The target is a bacterial PPC domain-containing protein: MIRSIETFCREASVQMATFSLIGSVRSFTIGGYDQKQQVYVTFTEQEPREIIACTGNVSLKDGNPVVHAHIALSDDQGNTLGGHLFSDTIIFAGEIDLQELEGSPLGRAYDTKTGLMLWKQATNEGEKNGDKHHKSNRTETQTR

The starting design is an 80-residue minibinder: SPDDDLPLRPRNLSLEEFVRRMETAMRRLGYSEEQIEAALERIRRSPGDPGRARLVLRPNPDGDGVEILFPPFEDYLDDD

Predicted complex (target, then binder):
């Protein structure tokens, strides 16, 4: 599932995008982040589920498009579970709507404070003492 | 002067740029010339929003891996 979207993005030269997906999976791995331990607690099941919702984004990591997505899955009884989507999830059928973005690209970088791979954000570079640009290089980080 | 960063926005492609880009992607993904021509003809006839891709993901016929389907989708569904 994730690798297929990344493959499309690589072959279509898509570096940044948002997407939504509905469909079904043959099997899945989802996770919740334990914020104290800074690890994912994962749940894997070899059971078909309906994809009620899957939303994600595509950004660059070391020059390669990577997918970050969260998913909601239901069983045949209407019970729902969800979390962070992991790459060993096997899609059965999916309908994806992907919107490519343009502008200054966002990348992924390890954030030591959270332990997560987050979008790179421009920071104010300088409280300056007058020998730099009055305006720091800053991304449009909080617009979305 | 221009700002240091460009804001993120939906990509705005001309129809011809979108067609070339989809053709290139489909060739790299190993689609036949007939499949490529059918997809590009559909795009030219009803282009929608050129920066927006709608795709179907499903298992490969041999059961190994995942195939990516490009419009028109009905060419993939009516054989079974």
């Amino acid at each position: 599932m994730i690798r297929s979207i990344e493959t499309f993005c690589r072959e279509a030269s898509v570096q940044m995008a948002t997407f939504s997906l509905i469909g079904s999976v043959r099997s899945f791995t989802i996770g919740g982040y334990d914020q104290k331990q800074q690890v994912y607690v994962t749940f894997t099941e070899q059971e078909p589920r309906e994809i009620i919702a899957c939303t994600g984004n595509v950004s660059l990591k070391d020059g390669n498009p990577v997918v970050h997505a969260h998913i909601a899955l239901s069983d045949d009884q209407g019970n729902t579970l969800g979390g962070h989507l992991f790459s060993d999830t096997i899609i059965f059928a999916g309908e994806i709507d992907l919107q490519e973005l343009e502008g200054s690209p966002l990348g992924r970088a390890y954030d030591t404070k959270t332990g997560l791979m987050l979008w790179k954000q421009a920071t104010n570079e300088g409280e300056k003492n007058g020998d730099k640009h009055h305006k720091s290089n800053r991304t449009e980080t909080q617009t979305r | 002067s221009p700002d240091d960063d460009l804001p993120l926005r939906p990509r705005n492609l001309s129809l011809e740029e979108f067609v070339r880009r989809m053709e290139t992607a489909m060739r790299r993904l190993g689609y036949s010339e007939e499949q490529i021509e059918a997809a590009l003809e559909r795009i030219r006839r009803s282009p929608g929003d050129p920066g927006r891709a709608r795709l179907v993901l499903r298992p490969n016929p041999d059961g190994d891996g995942v195939e990516i389907l490009f419009p028109p989708f009905e060419d993939y569904l009516d054989d079974d």

Every structure and every verdict on binding here is a computed prediction, not a measurement.

We begin with Leu6→Glu + Leu8→Lys + Pro59→Ala + Ile68→Met. The binder's two leucines lie in a loop against the target's Gly103 region, Pro59 rests on target Phe92, and Ile68 on target Phe8. Predicted affinity holds about level, so we keep the starting design as our working design. The loop largely lets go, but Ala59 adds a backbone hydrogen bond to Phe92 and Met68 keeps the packing. Losses and gains may cancel.

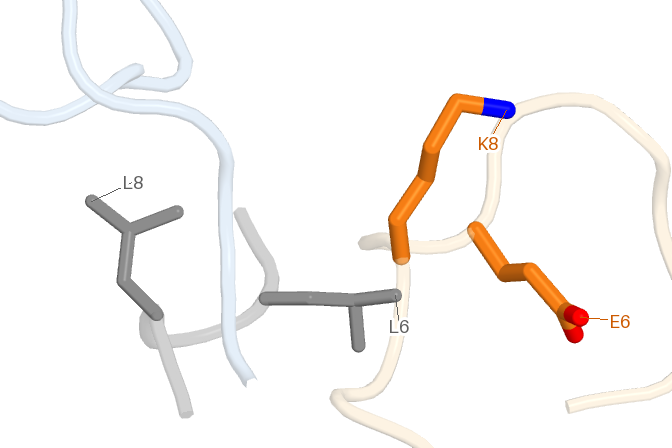
Leu8→Lys and Leu6→Glu, with the old binder laid onto the new pose; old side chains are gray and new ones orange, while target residues, blue elsewhere, are too distant to draw. Dashes in these pictures mark polar contacts in a single prediction; some don't hold up in repeat predictions, and the text doesn't count them.

Next comes Leu6→Phe + Leu29→Phe. Leu6 hydrogen-bonds through its backbone to target Ser104, and Leu29, in the binder's helix, leans on target Glu11. Predicted affinity decreases, and the complex cannot be modelled reliably. An aromatic ring may be too bulky at either site.

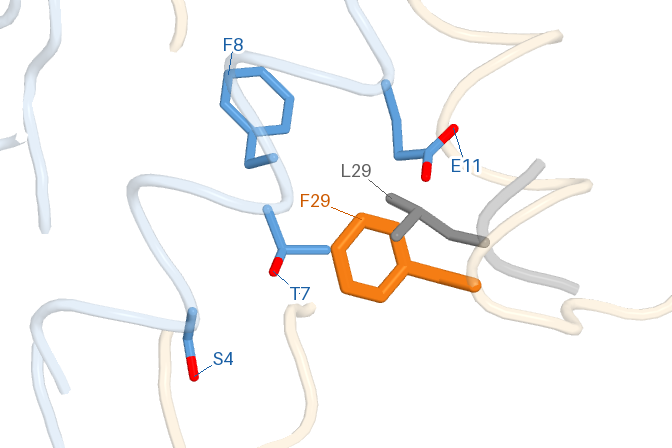
Leu29→Phe beside target Ser4, Thr7, Phe8 and Glu11.

Consider Arg52→Leu + Pro59→Met, both on the binder's first strand. Arg52 forms a salt bridge with target Asp97, and Pro59 touches Phe92. There is little change in predicted affinity, and neither mutation stays. The bridge disappears, while Met59 reaches target Ile91 and hydrogen-bonds to the Phe92 backbone. Unlike proline, methionine has a backbone NH to donate, which may offset the loss.

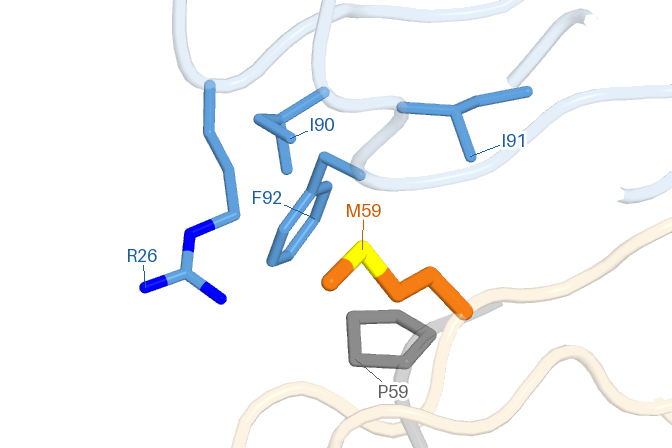
Pro59→Met among target Arg26, Ile90, Ile91 and Phe92.

The following candidate is Arg11→His + Ala25→Leu + Gly51→Leu + Leu57→Val. Binder Arg11 and Gly51 both bond to target Glu100, Ala25 faces target Ala12, and Leu57 packs against target Ser4 and Ile91. Predicted affinity decreases sharply, with no trustworthy pose. Losing a salt bridge and crowding tight sites are plausible causes, but we cannot separate them.

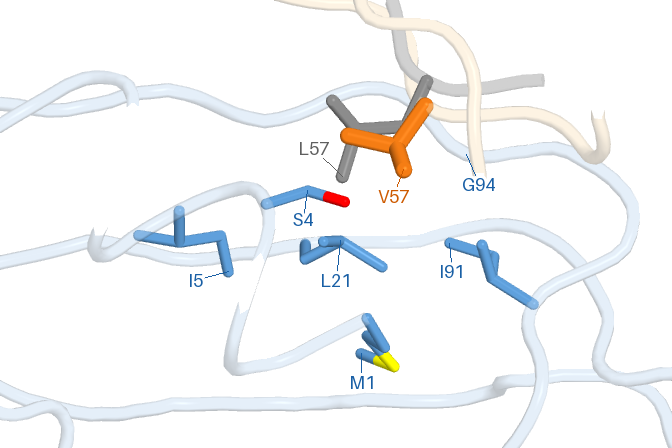
Leu57→Val near target Ser4, Ile5, Leu21, Ile91 and Gly94.

Now take Arg21→Ile + Leu55→Glu. From the binder's helix, Arg21 bridges to Glu100 and hydrogen-bonds to the backbone of target Ala12 and Ser13. Leu55 sits on target Phe8 and Ile96. The result is a large decrease in predicted affinity, and the binder's placement becomes uncertain. Isoleucine cannot make arginine's polar bonds, and glutamate probably puts a charge into an oily patch.

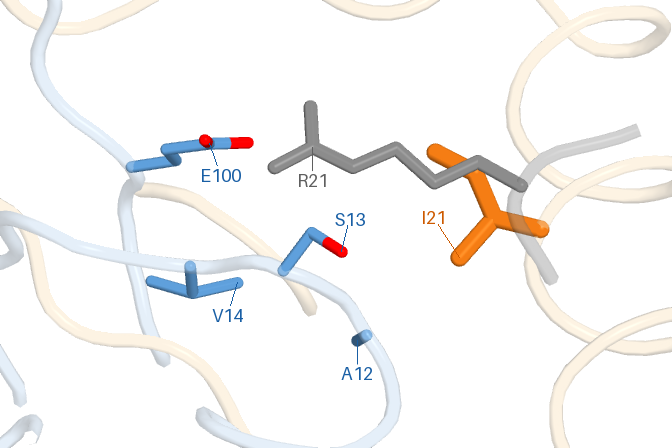
Arg21→Ile, laid onto the earlier pose, with target Ala12, Ser13, Val14 and Glu100.

Arg21→Asp + Leu29→Tyr changes the helix residues facing target Glu100 and Glu11, respectively. Predicted affinity decreases, and no dependable complex emerges. Aspartate would be expected to repel Glu100, and position 29 again carries a ring, so either could be responsible.

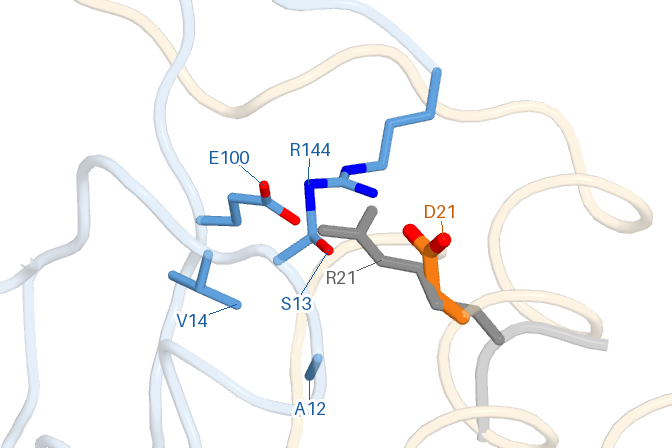
Arg21→Asp with target Ala12, Ser13, Val14 and Glu100.

We turn to Met22→Ile + Ala25→Thr + Arg28→Ile + Arg52→Tyr. In order, the old residues touch the target's Phe8, Ala12, Glu11 and Asp97. Here predicted affinity decreases steeply, leaving the pose unresolved. Three side chains that branch close to the backbone may strain the helix, while two arginines are withdrawn from acidic partners.

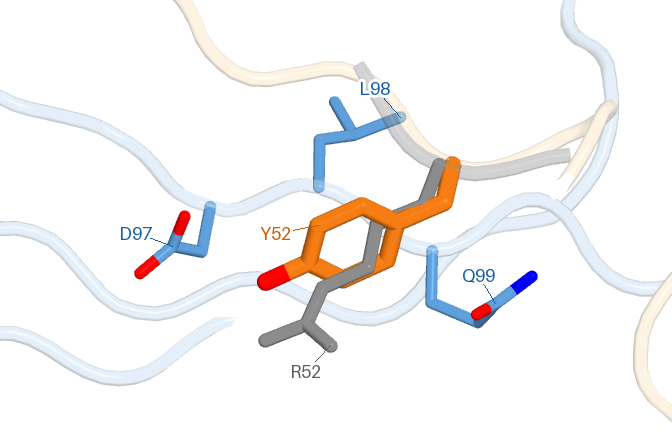
Arg52→Tyr beside target Asp97, Leu98 and Gln99.

Arg52→Tyr + Leu55→Lys replaces a salt bridge partner of Asp97 and the leucine covering target Phe8 and Ile96. Predicted affinity decreases, again without a credible pose. Since an earlier candidate tolerates losing Arg52, a buried lysine charge is the likelier culprit, though tyrosine is not cleared.

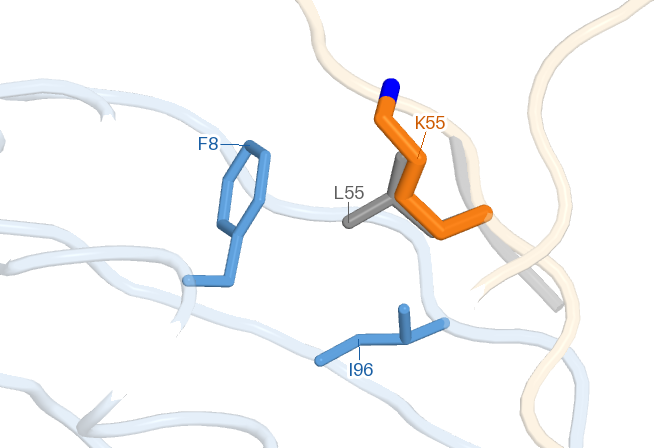
Leu55→Lys against target Phe8 and Ile96.

What about Arg28→His + Arg58→Ala? Binder Arg28 packs against Glu11 and bonds to its backbone, while Arg58 only grazes Phe92. Predicted affinity is essentially unchanged, and the working design stands. His28 also packs and hydrogen-bonds with Glu11, so it probably does much the same job, and position 58 has little contact to lose.

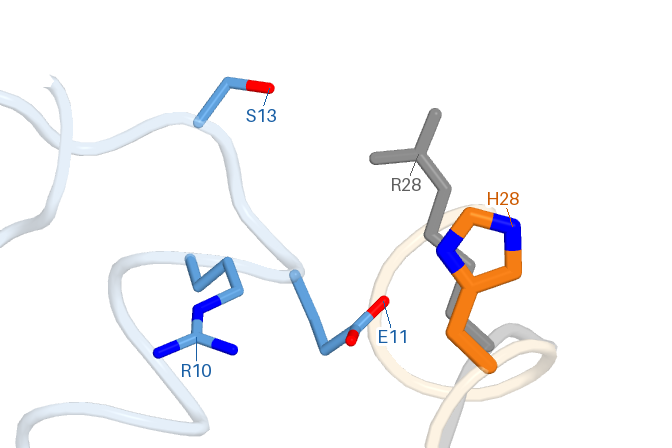
Arg28→His near target Arg10, Glu11 and Ser13.

Then we have Asp3→Asn + Asp5→Ser + Arg52→Glu + Leu55→Val. Binder Asp3 has no lasting contact, Asp5 touches Ser104, Arg52 pairs with Asp97, and Leu55 covers the patch at target Phe8. This candidate shows a decrease in predicted affinity, and its pose is unreliable. Glu52 may repel Asp97, and valine may leave a gap that no neighbor fills.

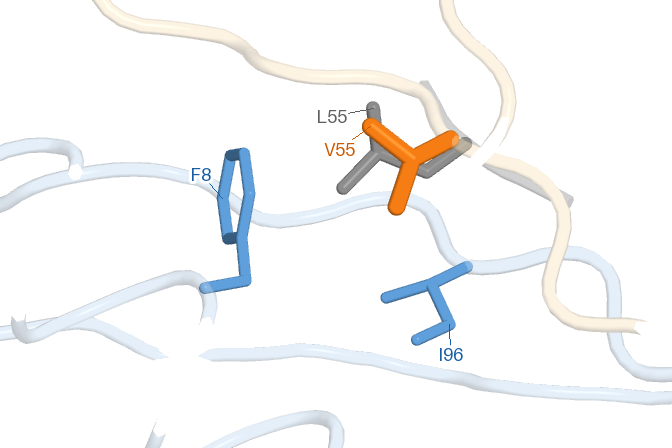
Leu55→Val facing target Phe8 and Ile96.

In Val56→Leu + Phe70→Ala, the binder's valine just brushes target Gly94 and Glu95, whereas its phenylalanine packs against target Phe8. Predicted affinity decreases, with no convincing arrangement of the two chains. Removing the ring probably costs hydrophobic contact, and perhaps support for the binder's own fold.

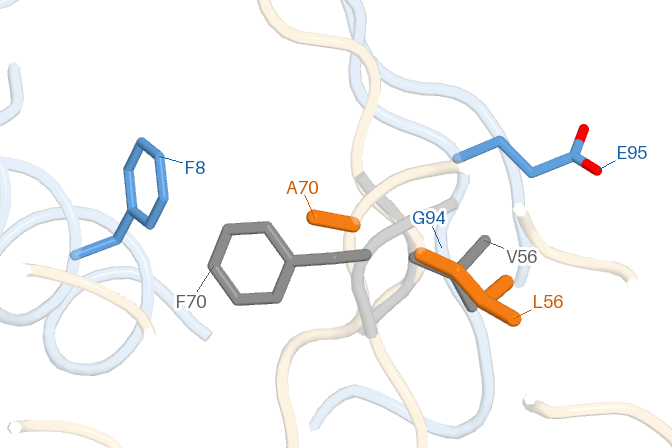
Val56→Leu and Phe70→Ala with target Phe8, Gly94 and Glu95.

Our next pair is Leu6→Asp + Val56→Arg. Leu6 lies along target Gly103 and Ser104, and Val56 skims Gly94 and Glu95. Predicted affinity increases, and this becomes the working design. Asp6 retains the same contacts, Arg56 remains at the margin, and binder Arg52 now touches target Gln99. Arg56 might feel Glu95's charge from a distance, but the contacts do not really explain the gain.

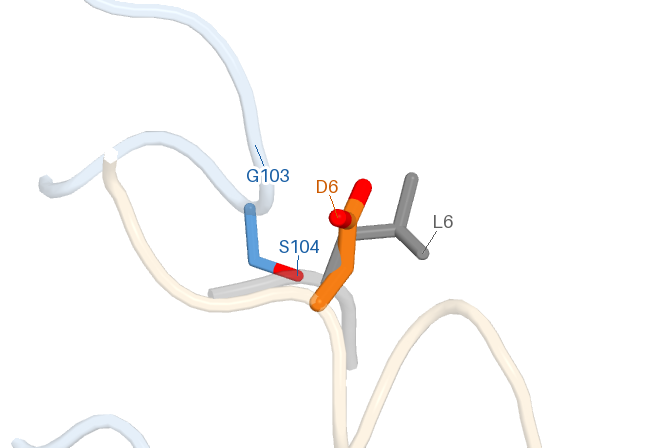
Leu6→Asp alongside target Gly103 and Ser104.

On that background we try Leu8→Phe + Asn12→Gln + Ala53→Ile + Leu55→Ala. Binder Leu8 touches target Met16, Gly103 and Leu106, and Asn12 hardly reaches Glu102. Ala53 and Leu55 share target Phe8 and pair by backbone with Leu98 and Ile96. We see a large increase in predicted affinity and carry all four forward.

The binder's new Phe8 packs against target Leu106 and Trp119, and Gln12 makes a backbone hydrogen bond with Glu102, although Asp6 lets go. Ala55 keeps its backbone bond but gives up its packing, while Ile53 and Leu29 contact target Phe8. Moving bulk from position 55 to 53 may explain why a smaller residue is accepted now, but no single mutation can claim the credit.

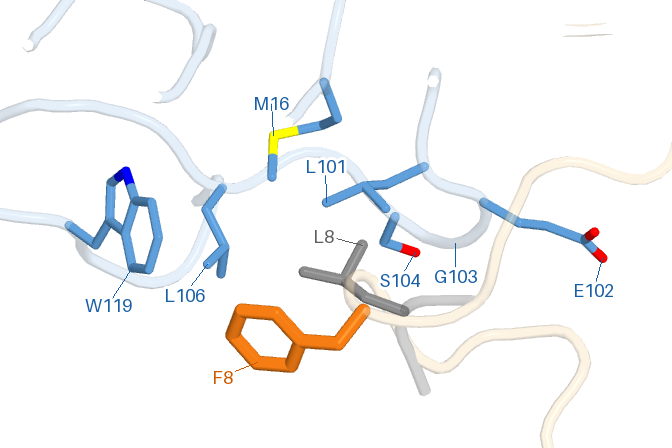
Leu8→Phe near target Met16, Gly103, Leu106 and Trp119.

Now consider Arg21→Lys + Val66→Thr. Arg21 starts out as the helix's link to Ala12, Ser13 and Glu100, and Val66, on the binder's second strand, as a contact for Ser4 and Ile91. Predicted affinity increases, so both join the working design. Lys21 preserves the Glu100 salt bridge, which isoleucine and aspartate cannot form. Thr66 keeps valine's packing and adds hydrogen bonds with target Met1 and Ser4, suggesting that a hydroxyl suits this partly polar edge.

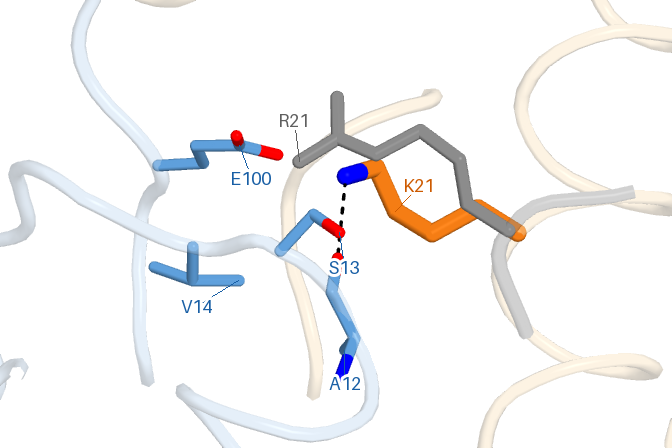
Arg21→Lys with target Ala12, Ser13, Val14 and Glu100.

Arg28→Tyr + Arg54→Glu replaces the binder arginines that hydrogen-bond to Glu11 and bridge to Asp97, respectively. Predicted affinity decreases greatly, and we keep neither. Tyr28 still packs against Glu11 but lacks the hydrogen bond, and Glu54 sits close to the like charge of Asp97. Turning attraction into repulsion is probably the larger cost.

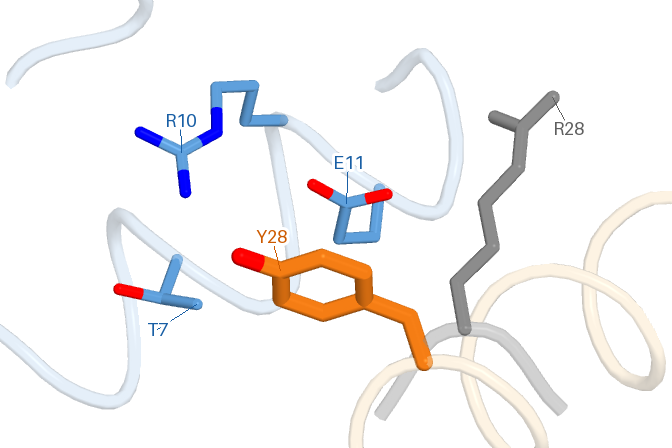
Arg28→Tyr beside target Thr7, Arg10 and Glu11.

Take Phe8→Arg + Ile53→Tyr. Binder Phe8 lies on Leu106 and Trp119, and Ile53 on the target's Phe8. Predicted affinity stays about the same, and the working design is retained. Arg8 makes only glancing contact, but Tyr53 extends its packing to target Val14 and Leu98 and hydrogen-bonds to Glu100. A stronger contact may be compensating for a weaker one.

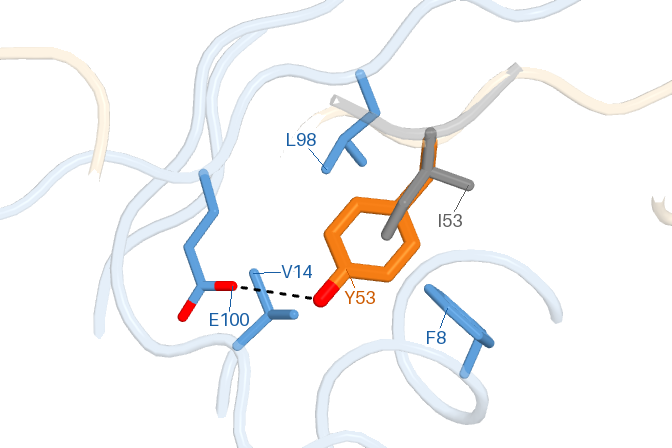
Ile53→Tyr among target Phe8, Val14, Leu98 and Glu100.

The best design overall therefore carries Leu6→Asp + Leu8→Phe + Asn12→Gln + Arg21→Lys + Ala53→Ile + Leu55→Ala + Val56→Arg + Val66→Thr. Its interface is modelled with confidence, and its predicted affinity is far above that of the start.

Here is its sequence: SPDDDDPFRPRQLSLEEFVRKMETAMRRLGYSEEQIEAALERIRRSPGDPGRIRARLRPNPDGDGTEILFPPFEDYLDDD

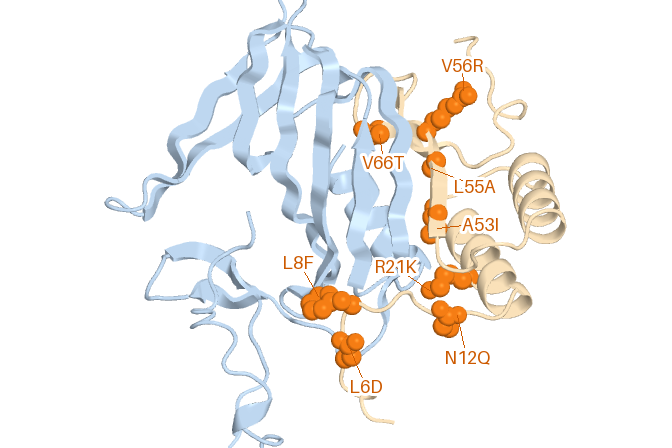
The whole final complex, with the target pale blue, the binder pale orange and side chains that differ from the start as orange spheres.

So what does this target want? The predictions favor a binder strand whose backbone, at positions 51, 53, 55 and 57, pairs with the target from Glu100 to Gly94. They favor hydrophobic cover for target Phe8 from binder positions 22, 29, 53 and 70, with a large residue at 53 when 55 is small. They also favor positive side chains at binder 11 and 21 for Glu100 and at 54 for Asp97, and a hydrogen-bonding one at 28 for Glu11. At the edges, the best design uses an aromatic ring at binder 8 against Leu106 and Trp119, and threonine at 66 beside Met1 and Ser4.

The predictions argue against acids facing Asp97 or Glu100, charges at position 55, aromatic rings at 29, and stripping the ring from 70. Because these mutations all arrive in combinations, each preference remains an inference.